Student: The target is a D-alanyl-D-alanine dipeptidase from a Gammaproteobacteria bacterium, and the binder is a nanobody.

Target: MKKTYTLVFIALLSQLAINCSPIESTVSTTLTSTFKELNDGISDDLEKFEITMRYFSKDNFIGRPIPGYYANKAFLTKEAADALLRAQRDFIELGYRLKIYDAYRPQTAVNYFAAWATDLMDSKNKLQYYPNIDKSQLFAEGYIAARSGHSRGSAVDLTLVEIESGREVDMGSPWDFFDPISWAENNQITDQQQANRKLLANIMVTHGFKPLKEEWWHFSFIAEPFPETYFDFPIN

Starting nanobody: QVQLVESGGGLVQPRGSLRLSCAASGFTFSDAAMSWYRQAPGKEREMVSTIYPDPSNTNYSDSVKGRFTISRDNAKNTVYLHMNSLKPEDTAVYYCNAVTVYLDPWGQGTQVTVSS

In silico complex, binder last:
């Protein structure tokens, strides 16, 4: 393999740094006008999402807080956030609320996942998150990717909680469990667990979110405002 | 079998109009989010418009807002794209897509050519 590609990448990074001063105000204003923090502007506490950004904590497949996550806050593009609130209202009528595990994911975090995937000695949480998959296969099997719809502000990882009990609905596998049992249409889970996954997906599809076959918790907003842009602002 | 069949493409003058249709079969049409995408030569496929199961709920790309209108007829299992004020930049293959809980089928596409 030729090493000539590294030099081109370095030149692009230096050009981006040159534009920081006058563009930072414009970029900050644009990000404020294009992204919404979930729960901002919601006065009814029942309509608020439960926010548990697992990459802000050690409770994830790597086992430590992920670079880019510095607060327990969830962001989406405004269009996706508004659609998600409409989905939330439908779930509330059925006795549920959405619990958010991930939303906007900085590209820095995605790069960290990709680097982690190549370090085969770093497998601290294998038993909890990928017990049946060799770490060396996580990239090839599609569980870890170099680019993510989460970094476009158009994907969300979520589950349902019962309003009355506050308990998570039994989906048949936990979030980020990298295993075929987590495939949305897995038929080796119980009939009730299959029905629970369908309940989540039915309402999400109604509000313009596309399911992901391999991950029952992952949904992508169909009408992405930024389908070619991978953002990298920190979650503070 | 699940099927999406587009029609209504063709050659049109600048500032002209076309109506695309996409007939769907093999799934519950009224539950689906229906989208039009387009792909110009040498470019990536891009979303043009989406209409949801509640047909008052729609989205448009910025490049077509005010010129294109998406609609659906659930009795006919058909989604439409009314394209007005066409520009040479609208030249592309237009694809119909449906998203349901388990399915995201694509049509084979219909060519729209706006002569310069």
């Amino acid at each position: 393999m030729k090493k000539t590609y590294t030099l081109v990448f370095i030149a692009l990074l230096s050009q981006l740094a040159i534009n920081c001063s006058p563009i930072e105000s414009t970029v900050s204003t644009t990000l404020t006008s294009t992204f919404k923090e979930l729960n901002d502007g919601i006065s009814d506490d029942l309509e608020k999402f439960e926010i548990t950004m697992r990459y802000f904590s050690k409770d994830n497949f790597i086992g430590r807080p992920i670079p880019g996550y510095y607060a327990n806050k969830a962001f989406l593009t405004k269009e996706a956030a508004d659609a998600l609130l409409r989905a939330q209202r439908d779930f509330i009528e059925l006795g549920y609320r959405l619990k958010i595990y991930d939303a906007y994911r900085p590209q820095t975090a995605v790069n960290y996942f990709a680097a982690w995937a190549t370090d085969l000695m770093d497998s601290k949480n294998k038993l909890q998150y990928y017990p049946n998959i060799d770490k060396s296969q996580l990239f090839a099997e599609g569980y870890i990717a170099a680019r993510s719809g989460h970094s476009r502000g158009s994907a969300v990882d979520l589950t349902l909680v019962e309003i009355e009990s506050g308990r998570e609905v039994d989906m048949g596998s936990p979030w980020d469990f990298f295993d075929p049992i987590s495939w949305a249409e897995n038929n080796q889970i119980t009939d009730q667990q299959q029905a629970n996954r369908k309940l989540l997906a039915n309402i999400m599809v109604t509000h313009g979110f596309k399911p992901l076959k391999e991950e029952w918790w992952h949904f992508s907003f169909i009408a992405e405002p930024f389908p070619e842009t991978y953002f990298d602002f920190p979650i503070n | 079998q699940v099927q999406l069949v587009e029609s209504g493409g063709g050659l049109v003058q600048p500032r002209g109009s076309l109506r695309l249709s996409c007939a769907a079969s093999g799934f519950t049409f009224s539950d689906a989010a229906m989208s039009w995408y387009r792909q110009a030569p040498g470019k990536e496929r891009e979303m043009v418009s989406t209409i949801y199961p509640d047909p008052s709920n729609t989205n448009y790309s910025d490049s077509v807002k005010g010129r294109f209108t998406i609609s659906r007829d659930n009795a006919k299992n058909t989604v439409y794209l009314h394209m007005n004020s066409l520009k040479p930049e609208d030249t592309a293959v237009y694809y119909c897509n449906a998203v349901t809980v388990y399915l995201d089928p694509w049509g084979q596409g219909t060519q729209v050519t706006v002569s310069s």

Where do they meet?

Tutor: The target's site includes helical residues Lys198, Ala201, Asn202, Val205 and Thr206, strand residue Lys210, and loop residues Glu185, Gly208, Ile222 and Ala223. Numbering is sequential along each chain, with no antibody scheme. All structures and binding effects here are computed, not measured. Each candidate is compared with the template, the best design so far.

Student: What does p.Pro53Ile/p.Asn57Ile do in the binder's CDR2?

Tutor: It scores far below the template. Binder Pro53 rests against target Thr206, while Asn57 grazes target Arg86. The candidate has no reliable pose. Losing proline's rigidity may matter, but the two changes cannot be separated.

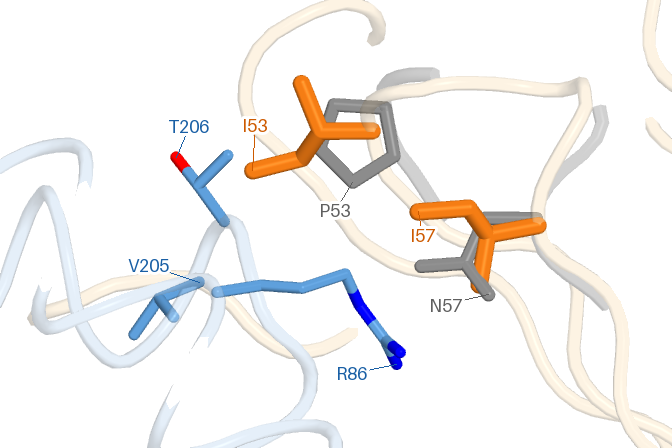
The p.Pro53Ile/p.Asn57Ile candidate is laid onto the template's pose, with old side chains gray, new ones orange, and target Arg86, Val205 and Thr206 blue. Here and below, any dashes link polar atoms that lie close in one sampled model; a bond that most other predictions lack is treated as absent in the text.

Student: And p.Ala33Thr/p.Asn57Asp, spanning CDR1 and CDR2?

Tutor: That pair is computed to be unfavorable. Binder Ala33 only brushes target Val205 and Ile222. Threonine adds bulk there, and aspartate adds charge near target Arg86, but with the binding mode uncertain, neither can be singled out.

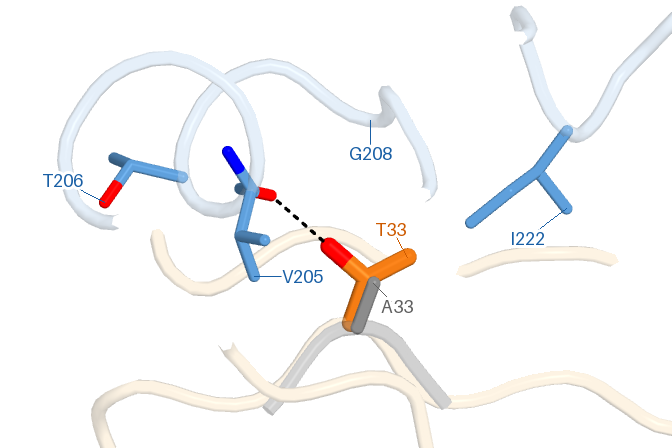
The p.Ala33Thr change is shown with target Val205, Thr206, Gly208 and Ile222.

Student: What about p.Tyr102Ser in CDR3?

Tutor: It is expected to reduce affinity sharply. The tyrosine lies against target Glu185 and Lys198. No dependable pose emerges with serine, which keeps a hydroxyl but probably cannot cover the surface that the ring does.

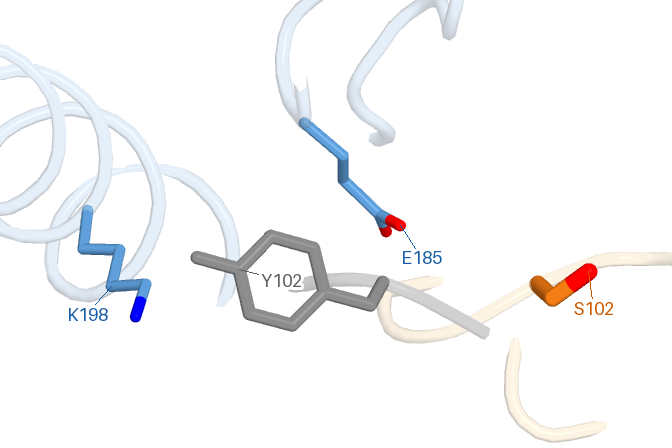
The p.Tyr102Ser change is overlaid on the template's pose beside target Glu185 and Lys198.

Student: How does p.Val99Glu, also in CDR3, fare?

Tutor: It is predicted to be strongly deleterious. The valine sits against target Lys210 and Ile222. Glutamate could in principle pair with the lysine, but the candidate cannot be placed reliably. Burying a charge beside isoleucine plausibly costs too much.

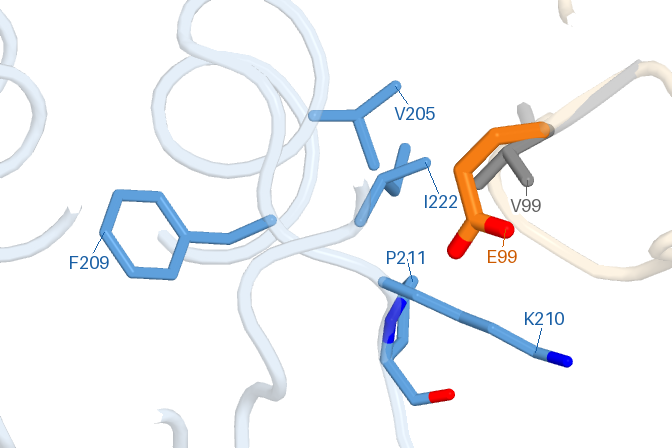
The p.Val99Glu change is superimposed on the template's pose near target Val205, Lys210 and Ile222.

Student: What happens with p.Ala33Gln?

Tutor: This candidate scores far below the template. Its placement is unresolved, but alanine's methyl already reaches the edge of target Val205 and Ile222, so a long polar side chain may not fit.

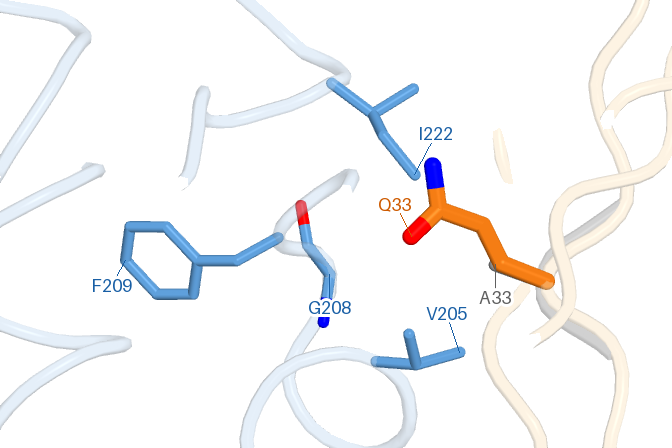
The p.Ala33Gln change is laid onto the template's pose among target Val205, Gly208, Phe209 and Ile222.

Student: And p.Asp104Ser in CDR3?

Tutor: It is computed to be highly unfavorable. The aspartate lies against target Lys210 and forms a salt bridge with it. The candidate lacks a trustworthy pose, plausibly because neutral serine cannot supply that charge pairing.

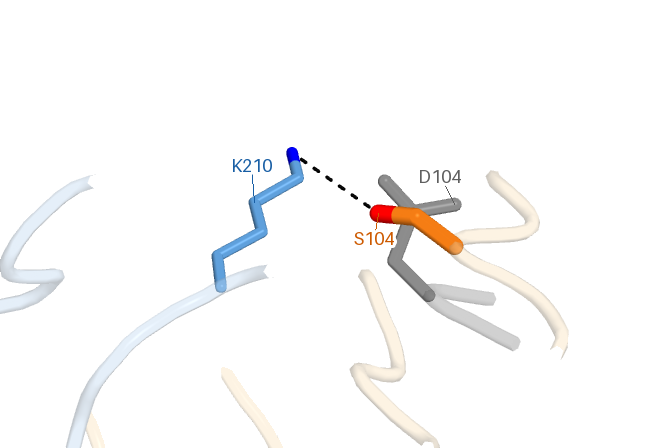
The p.Asp104Ser change appears beside target Lys210.

Student: What of p.Asn57Thr/p.Asp104Tyr?

Tutor: Together they are expected to reduce affinity greatly. The new contacts are uncertain. Tyrosine, like serine, removes the charge facing target Lys210, which is a likely cause, though the change at binder position 57 may contribute.

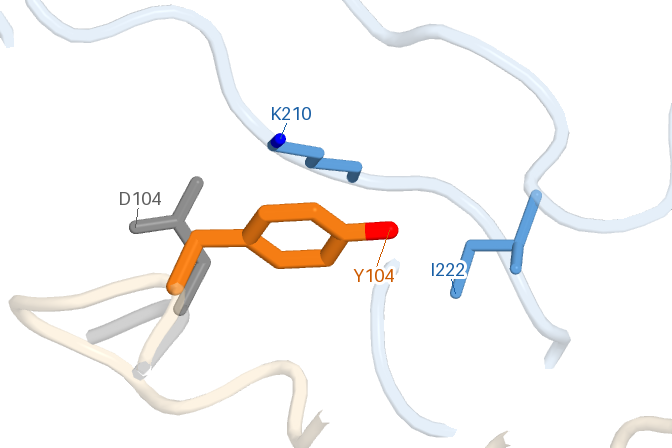
The p.Asp104Tyr change is overlaid on the template's pose with target Lys210 and Ile222.

Student: How about p.Ser35Ile/p.Pro53Val, in CDR1 and CDR2?

Tutor: This candidate scores far above the template and replaces it. Binder Ser35 scarcely reaches target Ile222, whereas Ile35 packs against it. Val53 gives up proline's contact with target Thr206 and has no steady partner. The new hydrophobic contact is the likelier source of the gain, but neither change is tested alone. Both carry forward.

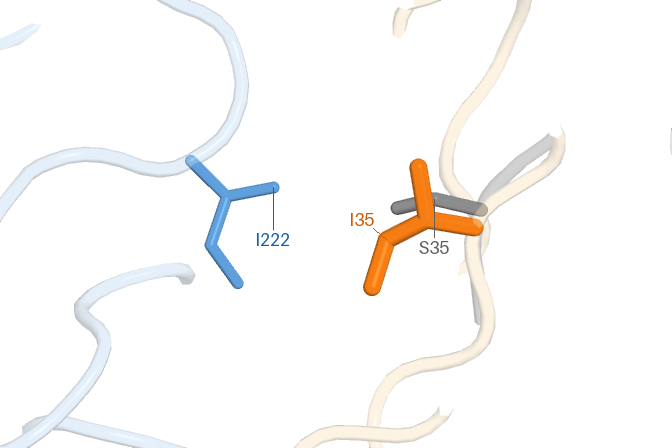
The p.Ser35Ile change is shown next to target Ile222.

Student: On that template, what does p.Ala33Thr/p.Tyr102Asp do?

Tutor: It is predicted to be strongly deleterious. In this template, binder Ala33 skims target Ile222, and Tyr102 lies across target Ala184, Glu185 and Lys198. The candidate has no credible pose, and this pair alone cannot show which change is responsible.

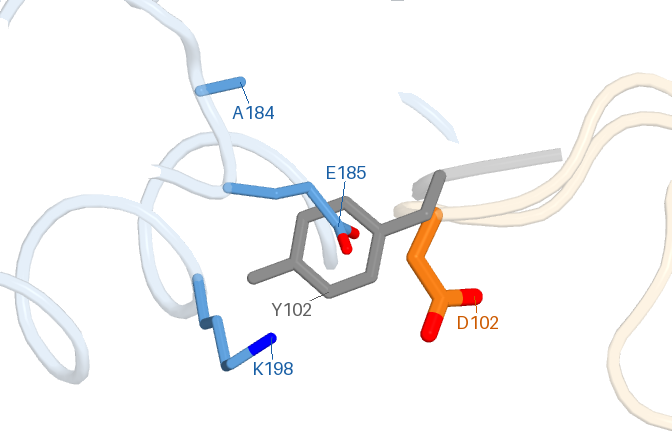
The p.Tyr102Asp change is drawn with target Ala184, Glu185 and Lys198.

Student: And p.Tyr102Asp by itself?

Tutor: It also scores far below the template. Aspartate still touches target Glu185 but loses Ala184 and Lys198, and its negative charge sits close to that of Glu185. Lost packing and repulsion probably both count. Binder Val101 gains contact with target Val205, which does not compensate.

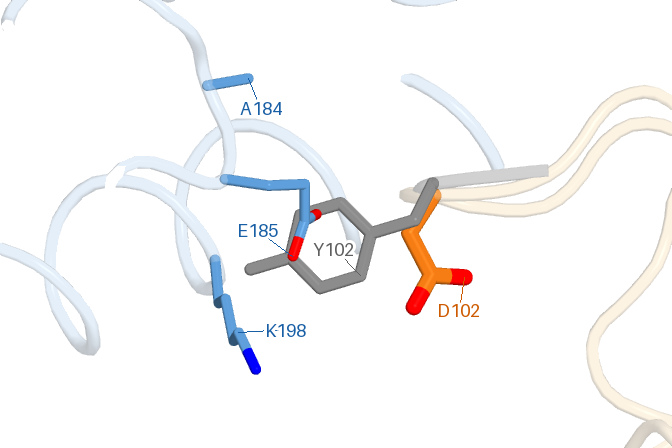
The lone p.Tyr102Asp change appears with target Ala184, Glu185 and Lys198.

Student: What about p.Asn59Leu in CDR2?

Tutor: That change is computed to be very unfavorable. The asparagine rests on target Ala223, and with leucine the arrangement becomes uncertain. A hydrophobic residue might seem a good partner for alanine, so the contacts do not explain this result.

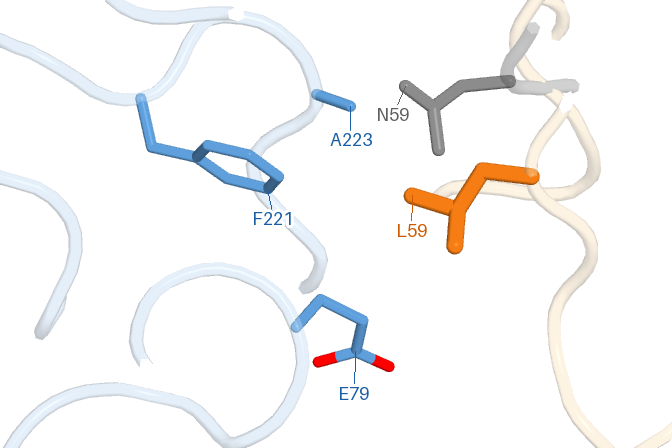
The p.Asn59Leu change is shown near target Glu79, Phe221 and Ala223.

Student: How does p.Ala33Thr do alone?

Tutor: It is expected to reduce affinity substantially. Threonine trades alanine's light touch on target Ile222 for a hydrogen bond to the backbone of target Val205. That bond does not account for the loss; perhaps accommodating a larger, branched residue costs more than the bond returns.

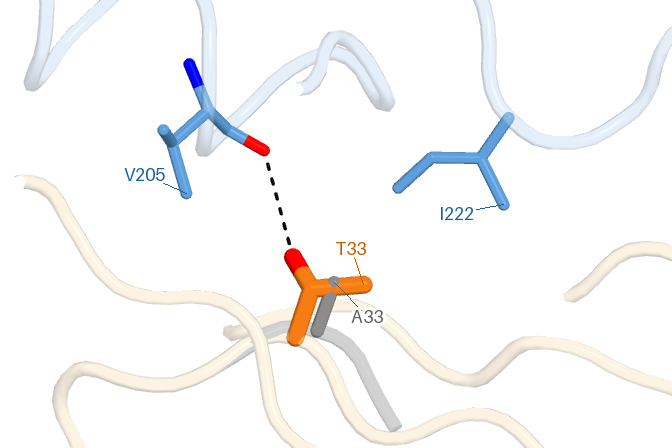
The p.Ala33Thr change is drawn beside target Val205 and Ile222.

Student: And p.Tyr102Phe/p.Asp104Tyr?

Tutor: The pair scores far below the template, with no reliable placement. Phenylalanine keeps the ring that meets target Ala184, Glu185 and Lys198 but drops the hydroxyl, while Tyr104 cannot form the salt bridge to target Lys210. Losing the bridge could suffice, so the hydroxyl's importance stays open.

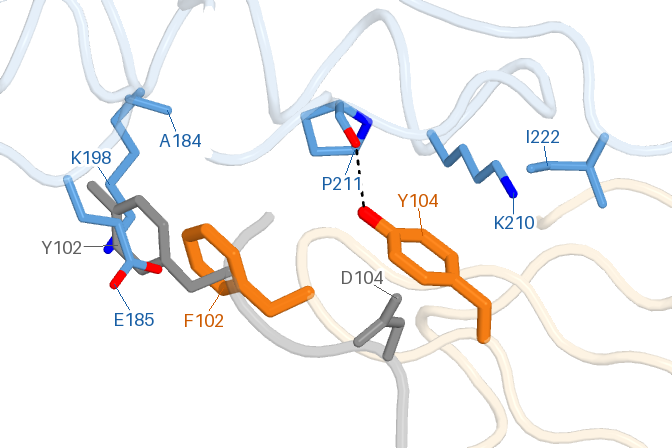
The p.Tyr102Phe/p.Asp104Tyr changes appear with target residues including Glu185, Lys198 and Lys210.

Student: What does p.Ala33Pro give?

Tutor: It is predicted to be highly deleterious. What replaces alanine's slight contact with target Ile222 is unclear. Proline may distort CDR1, and like threonine and glutamine it is larger than alanine, which suggests that room is limited here.

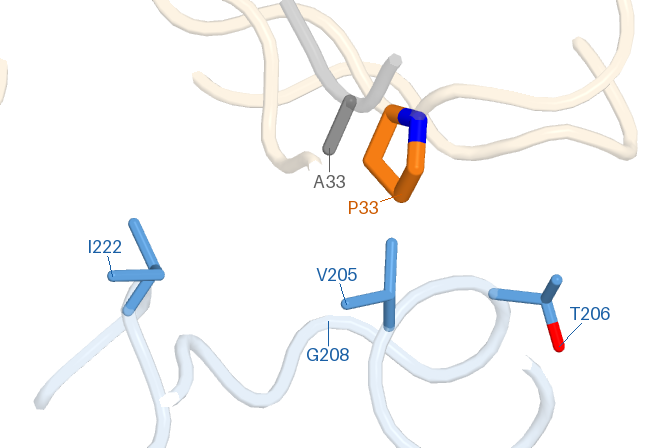
The p.Ala33Pro change is shown among target Val205, Thr206, Gly208 and Ile222.

Student: How about p.Asn57Leu/p.Tyr102Asn?

Tutor: This combination is computed to be strongly unfavorable, and its pose is unsettled. Binder Asn57 has no stable target contact in this template, so suspicion falls on removing the ring from target Ala184, Glu185 and Lys198. The leucine's effect is not isolated, however.

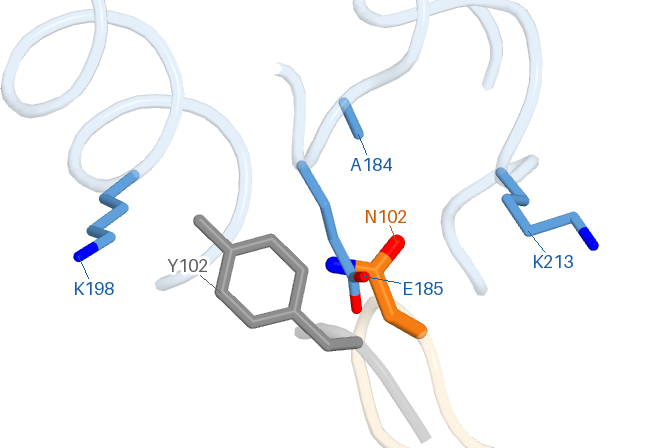
The p.Tyr102Asn change is laid onto the template's pose near target Ala184, Glu185, Lys198 and Lys213.

Student: And p.Val101Ile in CDR3?

Tutor: It is expected to enhance affinity greatly, and the candidate becomes the template. Valine sits against target Ala201 and Asn202; isoleucine keeps both and also reaches target Lys198. Its extra carbon probably fills space along the helix, where lysine's aliphatic stem can offer a nonpolar surface.

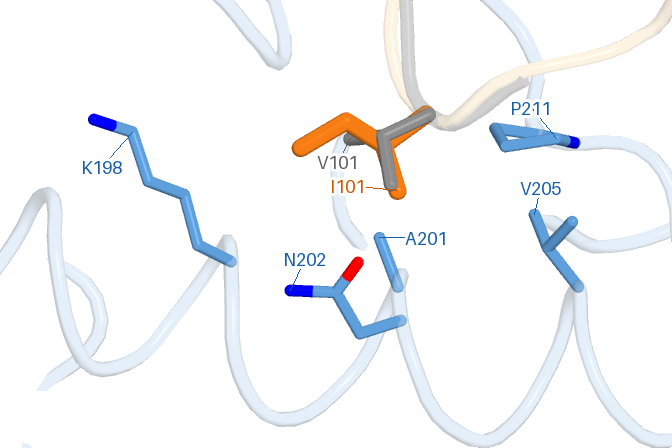
The p.Val101Ile change is drawn with target Lys198, Ala201, Asn202, Val205 and Pro211.

Student: Which design is best overall?

Tutor: The one carrying p.Ser35Ile/p.Pro53Val/p.Val101Ile. It scores far above the starting nanobody, and its interface is predicted with confidence.

Final nanobody: QVQLVESGGGLVQPRGSLRLSCAASGFTFSDAAMIWYRQAPGKEREMVSTIYVDPSNTNYSDSVKGRFTISRDNAKNTVYLHMNSLKPEDTAVYYCNAVTIYLDPWGQGTQVTVSS

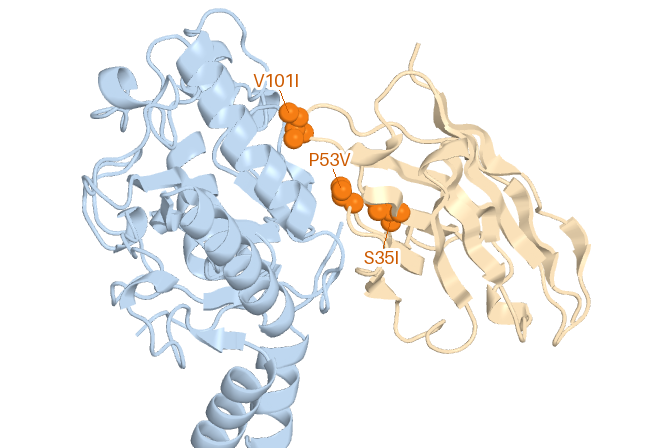
The whole final complex shows the target in pale blue and the binder in pale orange, with the side chains of p.Ser35Ile/p.Pro53Val/p.Val101Ile as orange spheres.

Student: So what does this target want from a binder?

Tutor: The predictions favor close hydrophobic packing alongside a preserved salt bridge. In CDR3, that means nonpolar Val99 against target Lys210 and Ile222, Ile101 along the target helix, aromatic Tyr102 over target Glu185 and Lys198, and acidic Asp104 paired with target Lys210.

Elsewhere in the binder, they favor Ile35 against target Ile222, introduced together with Val53, and keeping Ala33 small. Binder Asn59 and framework Met47 meet target Ala223, and binder Tyr52 meets target Gly208, though Met47 and Tyr52 are never varied.

They disfavor enlarging binder position 33, placing leucine at 59, putting an acid at 99, replacing the ring at 102 with a small polar or acidic side chain, and removing the charge at 104.